# Designing a nanobody against an N-acetyltransferase domain

The target is an N-acetyltransferase domain-containing protein from leotiomyceta.

Target sequence: MAHMSSQTWQRDDFYISTDSSSIPLQQLNELFGQEDFSWGKPLAESQLRAMMDSSVCFALFKGHPSAAAPQLVGLGRWITDHVTVVYVNDIYVNKEYRGMGLARWMLECMDDKLKMLPDLRGTIMIVEKDTPTEQLYRKHFAMEDLAAPSILLDRKGPGSTS

Starting nanobody, numbered sequentially along the chain: EVQLLESGGGLVQAGDSLRLSCAASGRTSSIGKMGWFRQAPGKEREFVAAIYWKDGSTYYADSVKGRFTISRDNAKNTVYLQMNSLKPEDTAIYYCAAREPVHGLMIAGGLEYRYWGQGTQVTVSS

Structure prediction before any mutation:
Amino acid sequence: MAHMSSQTWQRDDFYISTDSSSIPLQQLNELFGQEDFSWGKPLAESQLRAMMDSSVCFALFKGHPSAAAPQLVGLGRWITDHVTVVYVNDIYVNKEYRGMGLARWMLECMDDKLKMLPDLRGTIMIVEKDTPTEQLYRKHFAMEDLAAPSILLDRKGPGSTS
Amino acid sequence: EVQLLESGGGLVQAGDSLRLSCAASGRTSSIGKMGWFRQAPGKEREFVAAIYWKDGSTYYADSVKGRFTISRDNAKNTVYLQMNSLKPEDTAIYYCAAREPVHGLMIAGGLEYRYWGQGTQVTVSS
């Protein structure tokens, strides 16, 4: 219950919030429409709201939580039953704010909430192999290869950019 | 295993047009998107335009919107950059780039273009 309540972390001129009502839908779609957001595209606002309502969104904002106009500059998103599994998706930081440790900070915020799930069976993500971000997730989010003999199977949907 | 070859660069006057081409060869079934970047002397490489292979969606840097158009010819595995109303600040080496399709559930970070051409010089005199 407390681990599913909205939470805010603040560092320097940035804050992260899990309060999905605080996320401006237009700004979220602008983020999804960035050229280097290659795994997805903007959604109709009704679908975007449905997505957010079924997710835990770690929204990264520039400025202070009390500011009148929020400025969304990054995202991380969980698809979860809030008990046994977390799938991590949509980790993105706008280009102008990269190199400031903000993605690592978001992973630390995620780790805080994962530790509040006593029945968690596992956390899953799909990352591009042999990249600096793969090493970030291994080193700072304790992610490991899927243990043999297990394999991952997928089925592409109509919304796939591949 | 994808090779990219740019052509069409040259010296032109401000206000002129140029069309760059980038032919892809090798395992071209691995292409998910292609794009153009440019690098002026003493500056970092910057994004210019991109086109997604599956649905033809296009993206442009603000500095070139309305003047440049990216397009493709799927039969020839070729992308084009039509550059109109050229300015001296468009002077740069232009690089073609490509990458594989991205898994729809893949998270961000490290999603760089994997394949790069040698570049073609565009010089716009005032």

All structures and binding outcomes described here come from computational prediction, and none has been measured.

## CDR2 and the base of CDR3

The first variant carries Y59G in the nanobody's CDR2, and the predicted effect is negative. Glycine removes an aromatic side chain and makes the backbone more flexible. Neither the starting design nor this variant can be placed reliably on the target, however, so no particular contact can be blamed. The starting design remains the parent, the best design so far and the one that receives the next replacement.

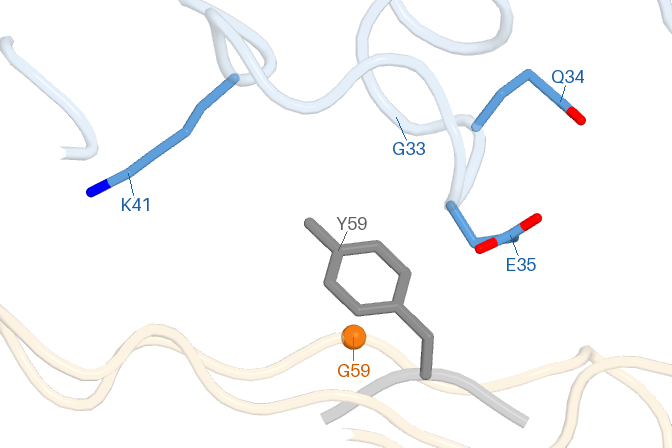
Y59G is shown with target residues G33, Q34, E35 and K41, with the old side chain in gray, the new one in orange and the target's residues in blue. These views use one predicted model apiece and draw its polar contacts as dashes; the text counts only contacts that most of the models share.

R99Q, at the base of CDR3, is predicted to weaken binding. It trades a long, positively charged side chain for a shorter, neutral one. The nanobody's position is again uncertain both before and after, which leaves the result without a structural explanation. R99 stays.

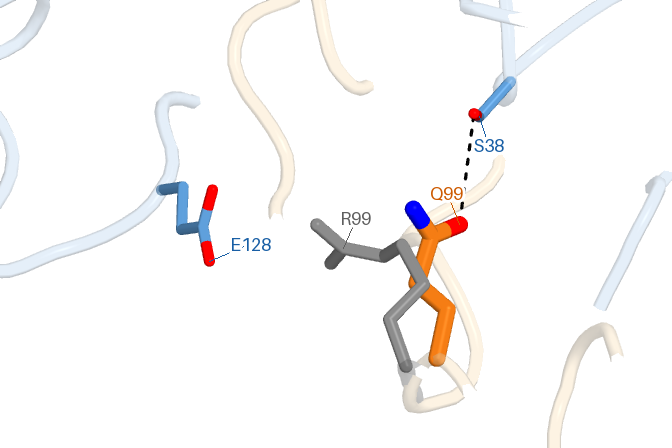
A close-up of R99Q with target residues S38 and E128.

## Along the CDR3 loop

With I107A in CDR3, predicted affinity rises sharply. Where the parent has no dependable binding mode, this variant has a well-defined one. The methyl group of A107 rests against the target's V88 and M125, and its backbone forms hydrogen bonds with the backbone of target residues D90, I91 and I126.

Backbone hydrogen bonds need the two chains to approach closely. A likely reading is that branched isoleucine is too bulky for this spot, while alanine lets the loop settle in and still offers a little nonpolar surface. The variant becomes the parent.

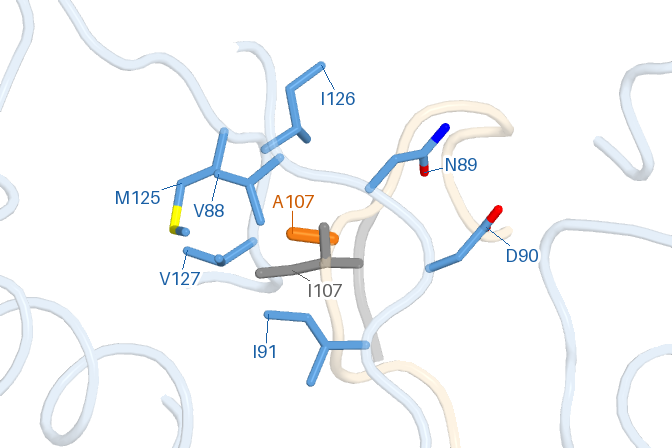
I107A is shown with target residues V88, N89, D90, I91, M125, I126 and V127.

Nearby, L105I makes the modelled interaction weaker. The parent's L105 lies against the target's Y87 and hydrogen bonds to it through its own backbone. Isoleucine keeps both interactions and also reaches the target's I126, so the contacts do not account for the decline. Its branch point is closer to the backbone, which may suit the loop's shape less well. Leucine is retained.

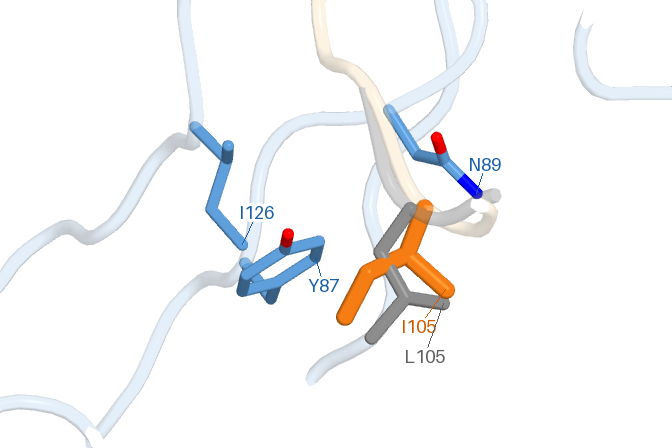
Position 105 in L105I, with target residues Y87, N89 and I126.

Further along CDR3, L111R leaves predicted affinity about where it was. Leucine touches the target's D36, W39 and Y92, whereas the arginine gives up those contacts and makes a backbone hydrogen bond to the target's E128. Elsewhere, the nanobody's A107 loses touch with target V88, and its G110 loses backbone hydrogen bonds to target S38 and E128. The model seems to find a different arrangement of similar quality. With nothing gained, the parent is unchanged.

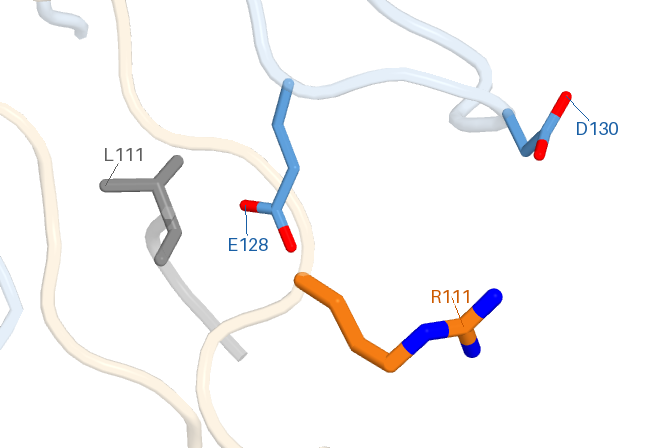
L111R is shown with target residues E128 and D130, with the parent laid onto the variant's pose.

The predicted effect of L111F is essentially neutral. Phenylalanine meets the same target residues as leucine, D36, W39 and Y92, and its larger ring brings no evident benefit. Taken with the arginine result, this suggests that position 111 tolerates quite different side chains. L111 stays.

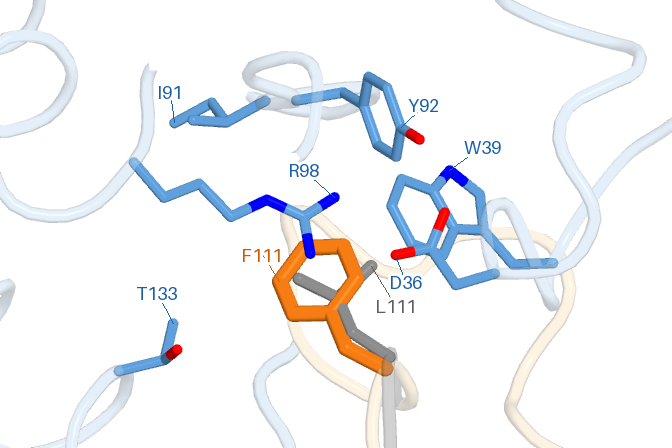
A view of L111F with target residues D36, W39, I91, Y92, R98 and T133.

## CDR2 and the target's loop around E35 and S38

Y52R, in CDR2, is predicted to stabilize the complex. The tyrosine simply leans on the target's S38. Arginine preserves that contact, reaches the target's T161 and hydrogen bonds to the backbone of target F37 and G40. Its flexible chain ends in a group rich in hydrogen bond donors, a good match for a loop's exposed carbonyl oxygens, and this plausibly explains the gain.

There is some give and take elsewhere. The nanobody's S57 loses a hydrogen bond to target K41, and its L111 exchanges contact with target W39 for contact with target R98. Y52R joins I107A in the new parent.

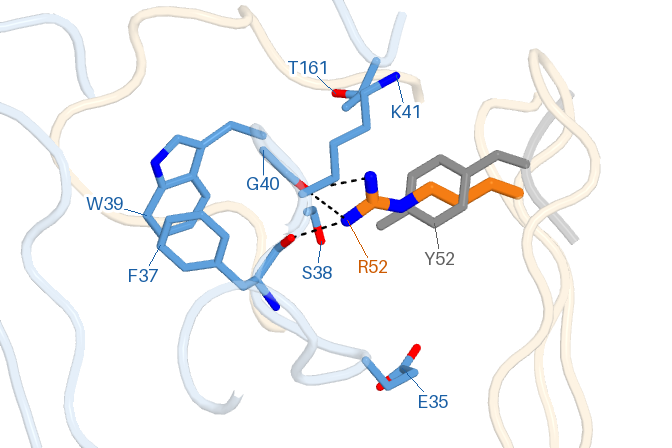
Y52R is shown with target residues E35, F37, S38, W39, G40, K41 and T161.

A50E, also in CDR2, is predicted to destabilize the complex severely. The parent's A50 sits directly against the target's E35, and with glutamate in its place the model no longer finds a reliable way to dock the nanobody. Putting a larger, negatively charged side chain beside another glutamate probably causes both crowding and repulsion. Alanine is kept.

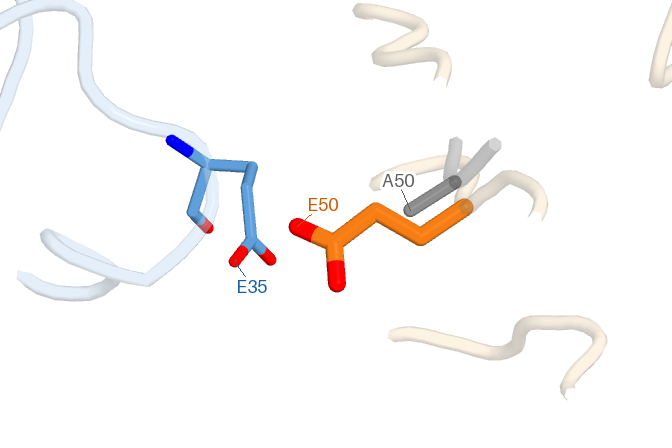
A close-up of A50E with the target's E35.

Predicted affinity falls with Y59D. In this parent, Y59 lies against the target's E35. Aspartate still touches that residue, but it offers much less surface and brings a like charge, either of which could be costly. The nanobody's R52 also loses its hydrogen bond to the backbone of target G40. The replacement is dropped.

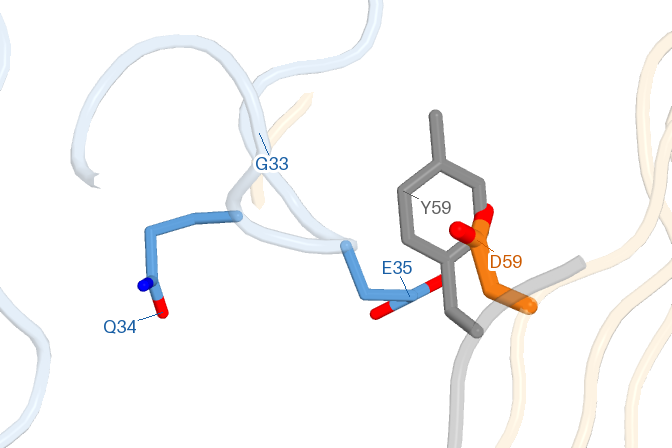
Position 59 in Y59D, with target residues G33, Q34 and E35.

## CDR3 and CDR2 across the binding site

Back in CDR3, A107Q has a negative predicted effect. Glutamine makes more contacts than alanine does. It hydrogen bonds to the target's Y87 and to the backbone of target V88, N89 and I126, and its packing extends to target N89, I126 and V127. The nanobody's K54 also gains a hydrogen bond to the backbone of target S162, and its L105 reaches target I126.

Yet the backbone-to-backbone hydrogen bonds from position 107 to target D90 and I91 disappear, leaving only the pairing with I126. The longer side chain may be pushing the loop out of its preferred seat, at a cost that the new contacts do not repay. A107 remains.

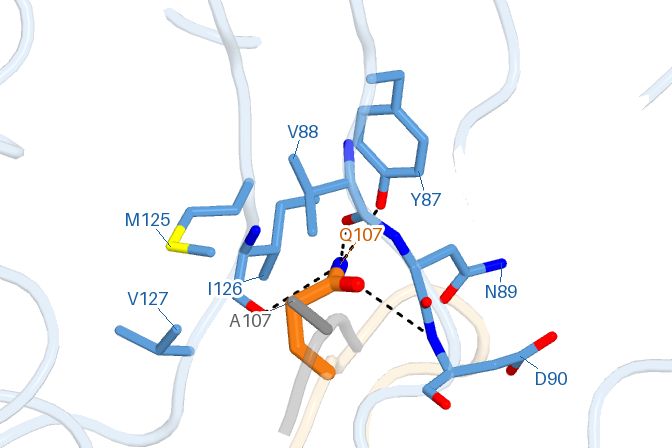
A107Q is shown with target residues Y87, V88, N89, D90, M125, I126 and V127.

The modelled interaction gets weaker with Y59E in CDR2. Glutamate maintains contact with the target's E35, and the nanobody's M106 even gains a backbone-to-backbone hydrogen bond with target D90. As with aspartate, though, an aromatic ring has given way to an acid next to another acid. Glycine also fared worse here, albeit in an uncertain pose, so losing the ring may be the common problem, with charge an added burden. The parent keeps Y59.

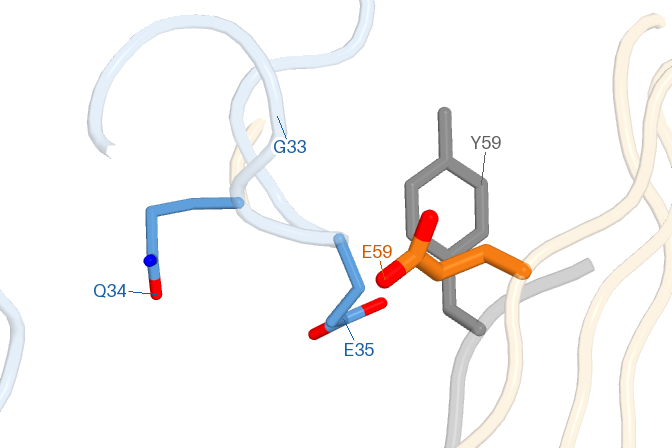
A view of Y59E with target residues G33, Q34 and E35.

A50H is predicted to weaken binding. Histidine touches the target's E35 just as alanine does, but the nanobody's R52 no longer rests against target S38. The setback is smaller than with glutamate. Together, the two variants suggest that CDR2 position 50 has little spare room and that a negative charge makes matters worse. The replacement is not carried forward.

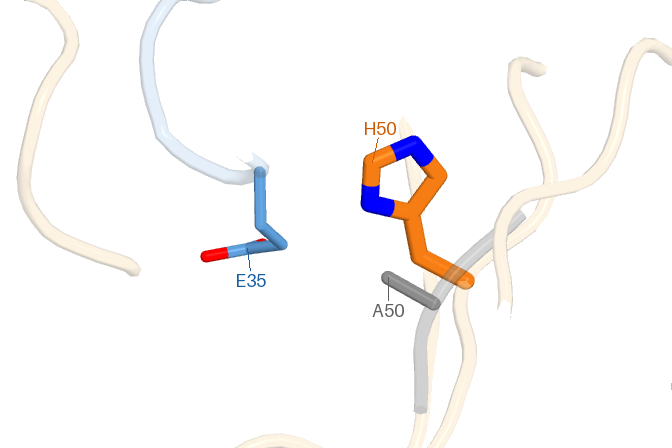
A50H is shown with the target's E35.

G110R, in CDR3, lowers predicted affinity. The parent's glycine uses its backbone to hydrogen bond with the target's S38 and E128. Arginine loses those bonds and ends up against the target's R98, positive charge beside positive charge.

Other contacts go too: nanobody A50 with target E35, nanobody R52 with target S38, and nanobody L111 with target Y92. Such scattered losses suggest that the nanobody shifts to accommodate a side chain where there was none. G110 stays.

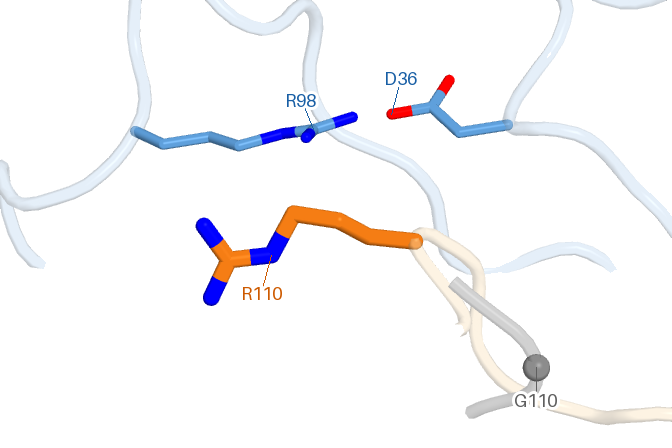
G110R is shown with target residues D36 and R98, with the parent laid onto the variant's pose.

## The target's C-terminal tail and inner loops

The next variant combines D55I in CDR2 with G104D and R114K in CDR3, and predicted affinity rises. The nanobody's D55 only grazes target K41, whereas I55 sits against T161 in the target's tail. Its G104 makes just a glancing contact with target W39, whereas D104 forms a salt bridge with target K156 and hydrogen bonds to target S160, T161 and S162. K114 keeps the arginine's salt bridge to target E128, though with less packing.

Neighboring residues adjust as well. The nanobody's R52 moves a backbone-directed hydrogen bond from target F37 to S38 and adds a bond to target T161. Its K54 now bonds to the side chain of target S160 instead of the backbone, and its E100 is no longer close to the like-charged target E128.

Aspartate is a natural partner for a lysine and a run of hydroxyl-bearing residues, so D104 is a tempting explanation. But the replacements were tested only together, and none can be credited individually. All three pass into the new parent.

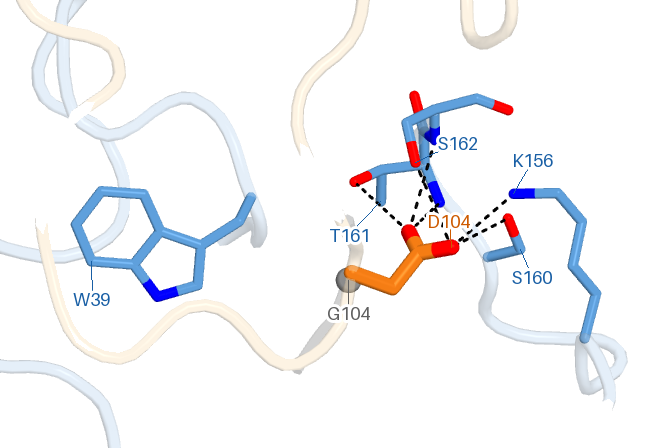
A close-up of G104D with target residues W39, K156, S160, T161 and S162.

With A107L in CDR3, the modelled interaction gets much weaker. Leucine retains alanine's backbone hydrogen bonds to target D90, I91 and I126. Its side chain still touches target V88 and M125 and now also meets N89, I91, V127 and Y137. Elsewhere, nanobody P101 gains contact with target S162, while nanobody A50 parts from target E35 and nanobody M106 from target I126.

These contacts alone do not explain so large a drop. Isoleucine, glutamine and leucine all do worse than alanine here, however, which points to a tight site where extra bulk strains the surrounding interface. The parent keeps A107.

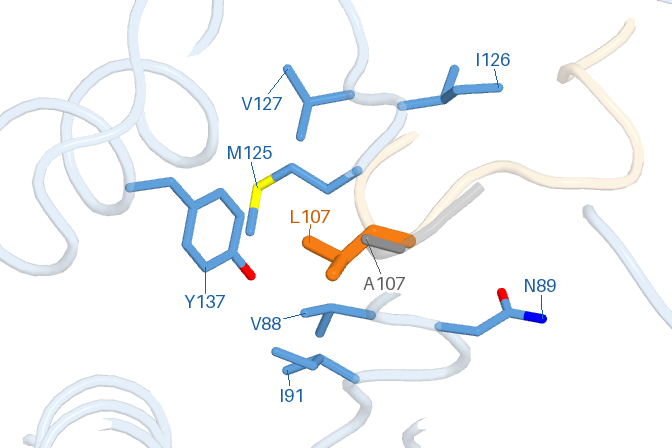
A107L is shown with target residues V88, N89, I91, M125, I126, V127 and Y137.

## What this target wants from a binder

The best design overall carries Y52R, D55I, G104D, I107A and R114K. It is predicted to bind far more strongly than the starting nanobody, and its interface is modelled with confidence.

Final sequence: EVQLLESGGGLVQAGDSLRLSCAASGRTSSIGKMGWFRQAPGKEREFVAAIRWKIGSTYYADSVKGRFTISRDNAKNTVYLQMNSLKPEDTAIYYCAAREPVHDLMAAGGLEYKYWGQGTQVTVSS

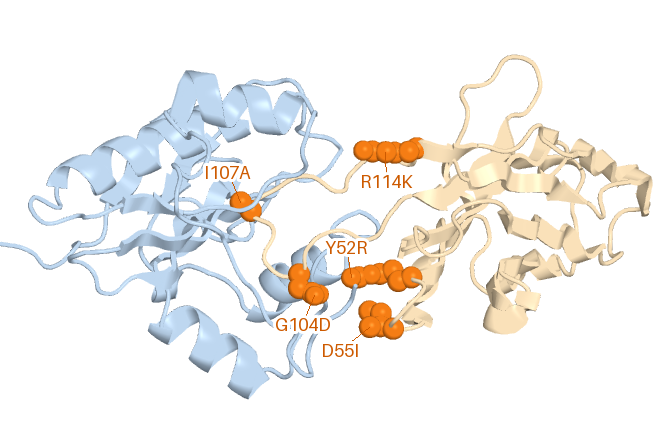
The whole final complex, with the target in pale blue, the nanobody in pale orange and the side chains that differ from the start as orange spheres.

Above all, the predictions favor a CDR3 that lies close enough to pair its backbone with target D90, I91 and I126. That calls for a small side chain at nanobody position 107, where alanine is the best of those tried. Around it, the nanobody's L105 rests on target Y87, its M106 on W39 and I126 through E128, and its A108 on I91 and Y137. Leucine is preferred to isoleucine at 105 and glycine to arginine at 110, while 111 is forgiving.

Near the target's E35 and S38, the predictions favor small A50 and aromatic Y59 on the nanobody, with a long hydrogen bond donor such as R52 reaching the target's backbone. Complementary charges complete the modelled interface: nanobody K33 pairs with target E35, and nanobody R99 and K114 with target E128. On the tail side, nanobody H103 bonds to target D154 and nanobody D104 to K156, while K54, I55 and D104 engage the target's last residues, although their separate contributions are untested.

The predictions argue against bulk at nanobody positions 50, 107 and 110, acidic side chains facing target E35, and a positive charge pressed against target R98. At position 107 especially, they favor a close, uncrowded fit over a larger side chain that touches more of the target.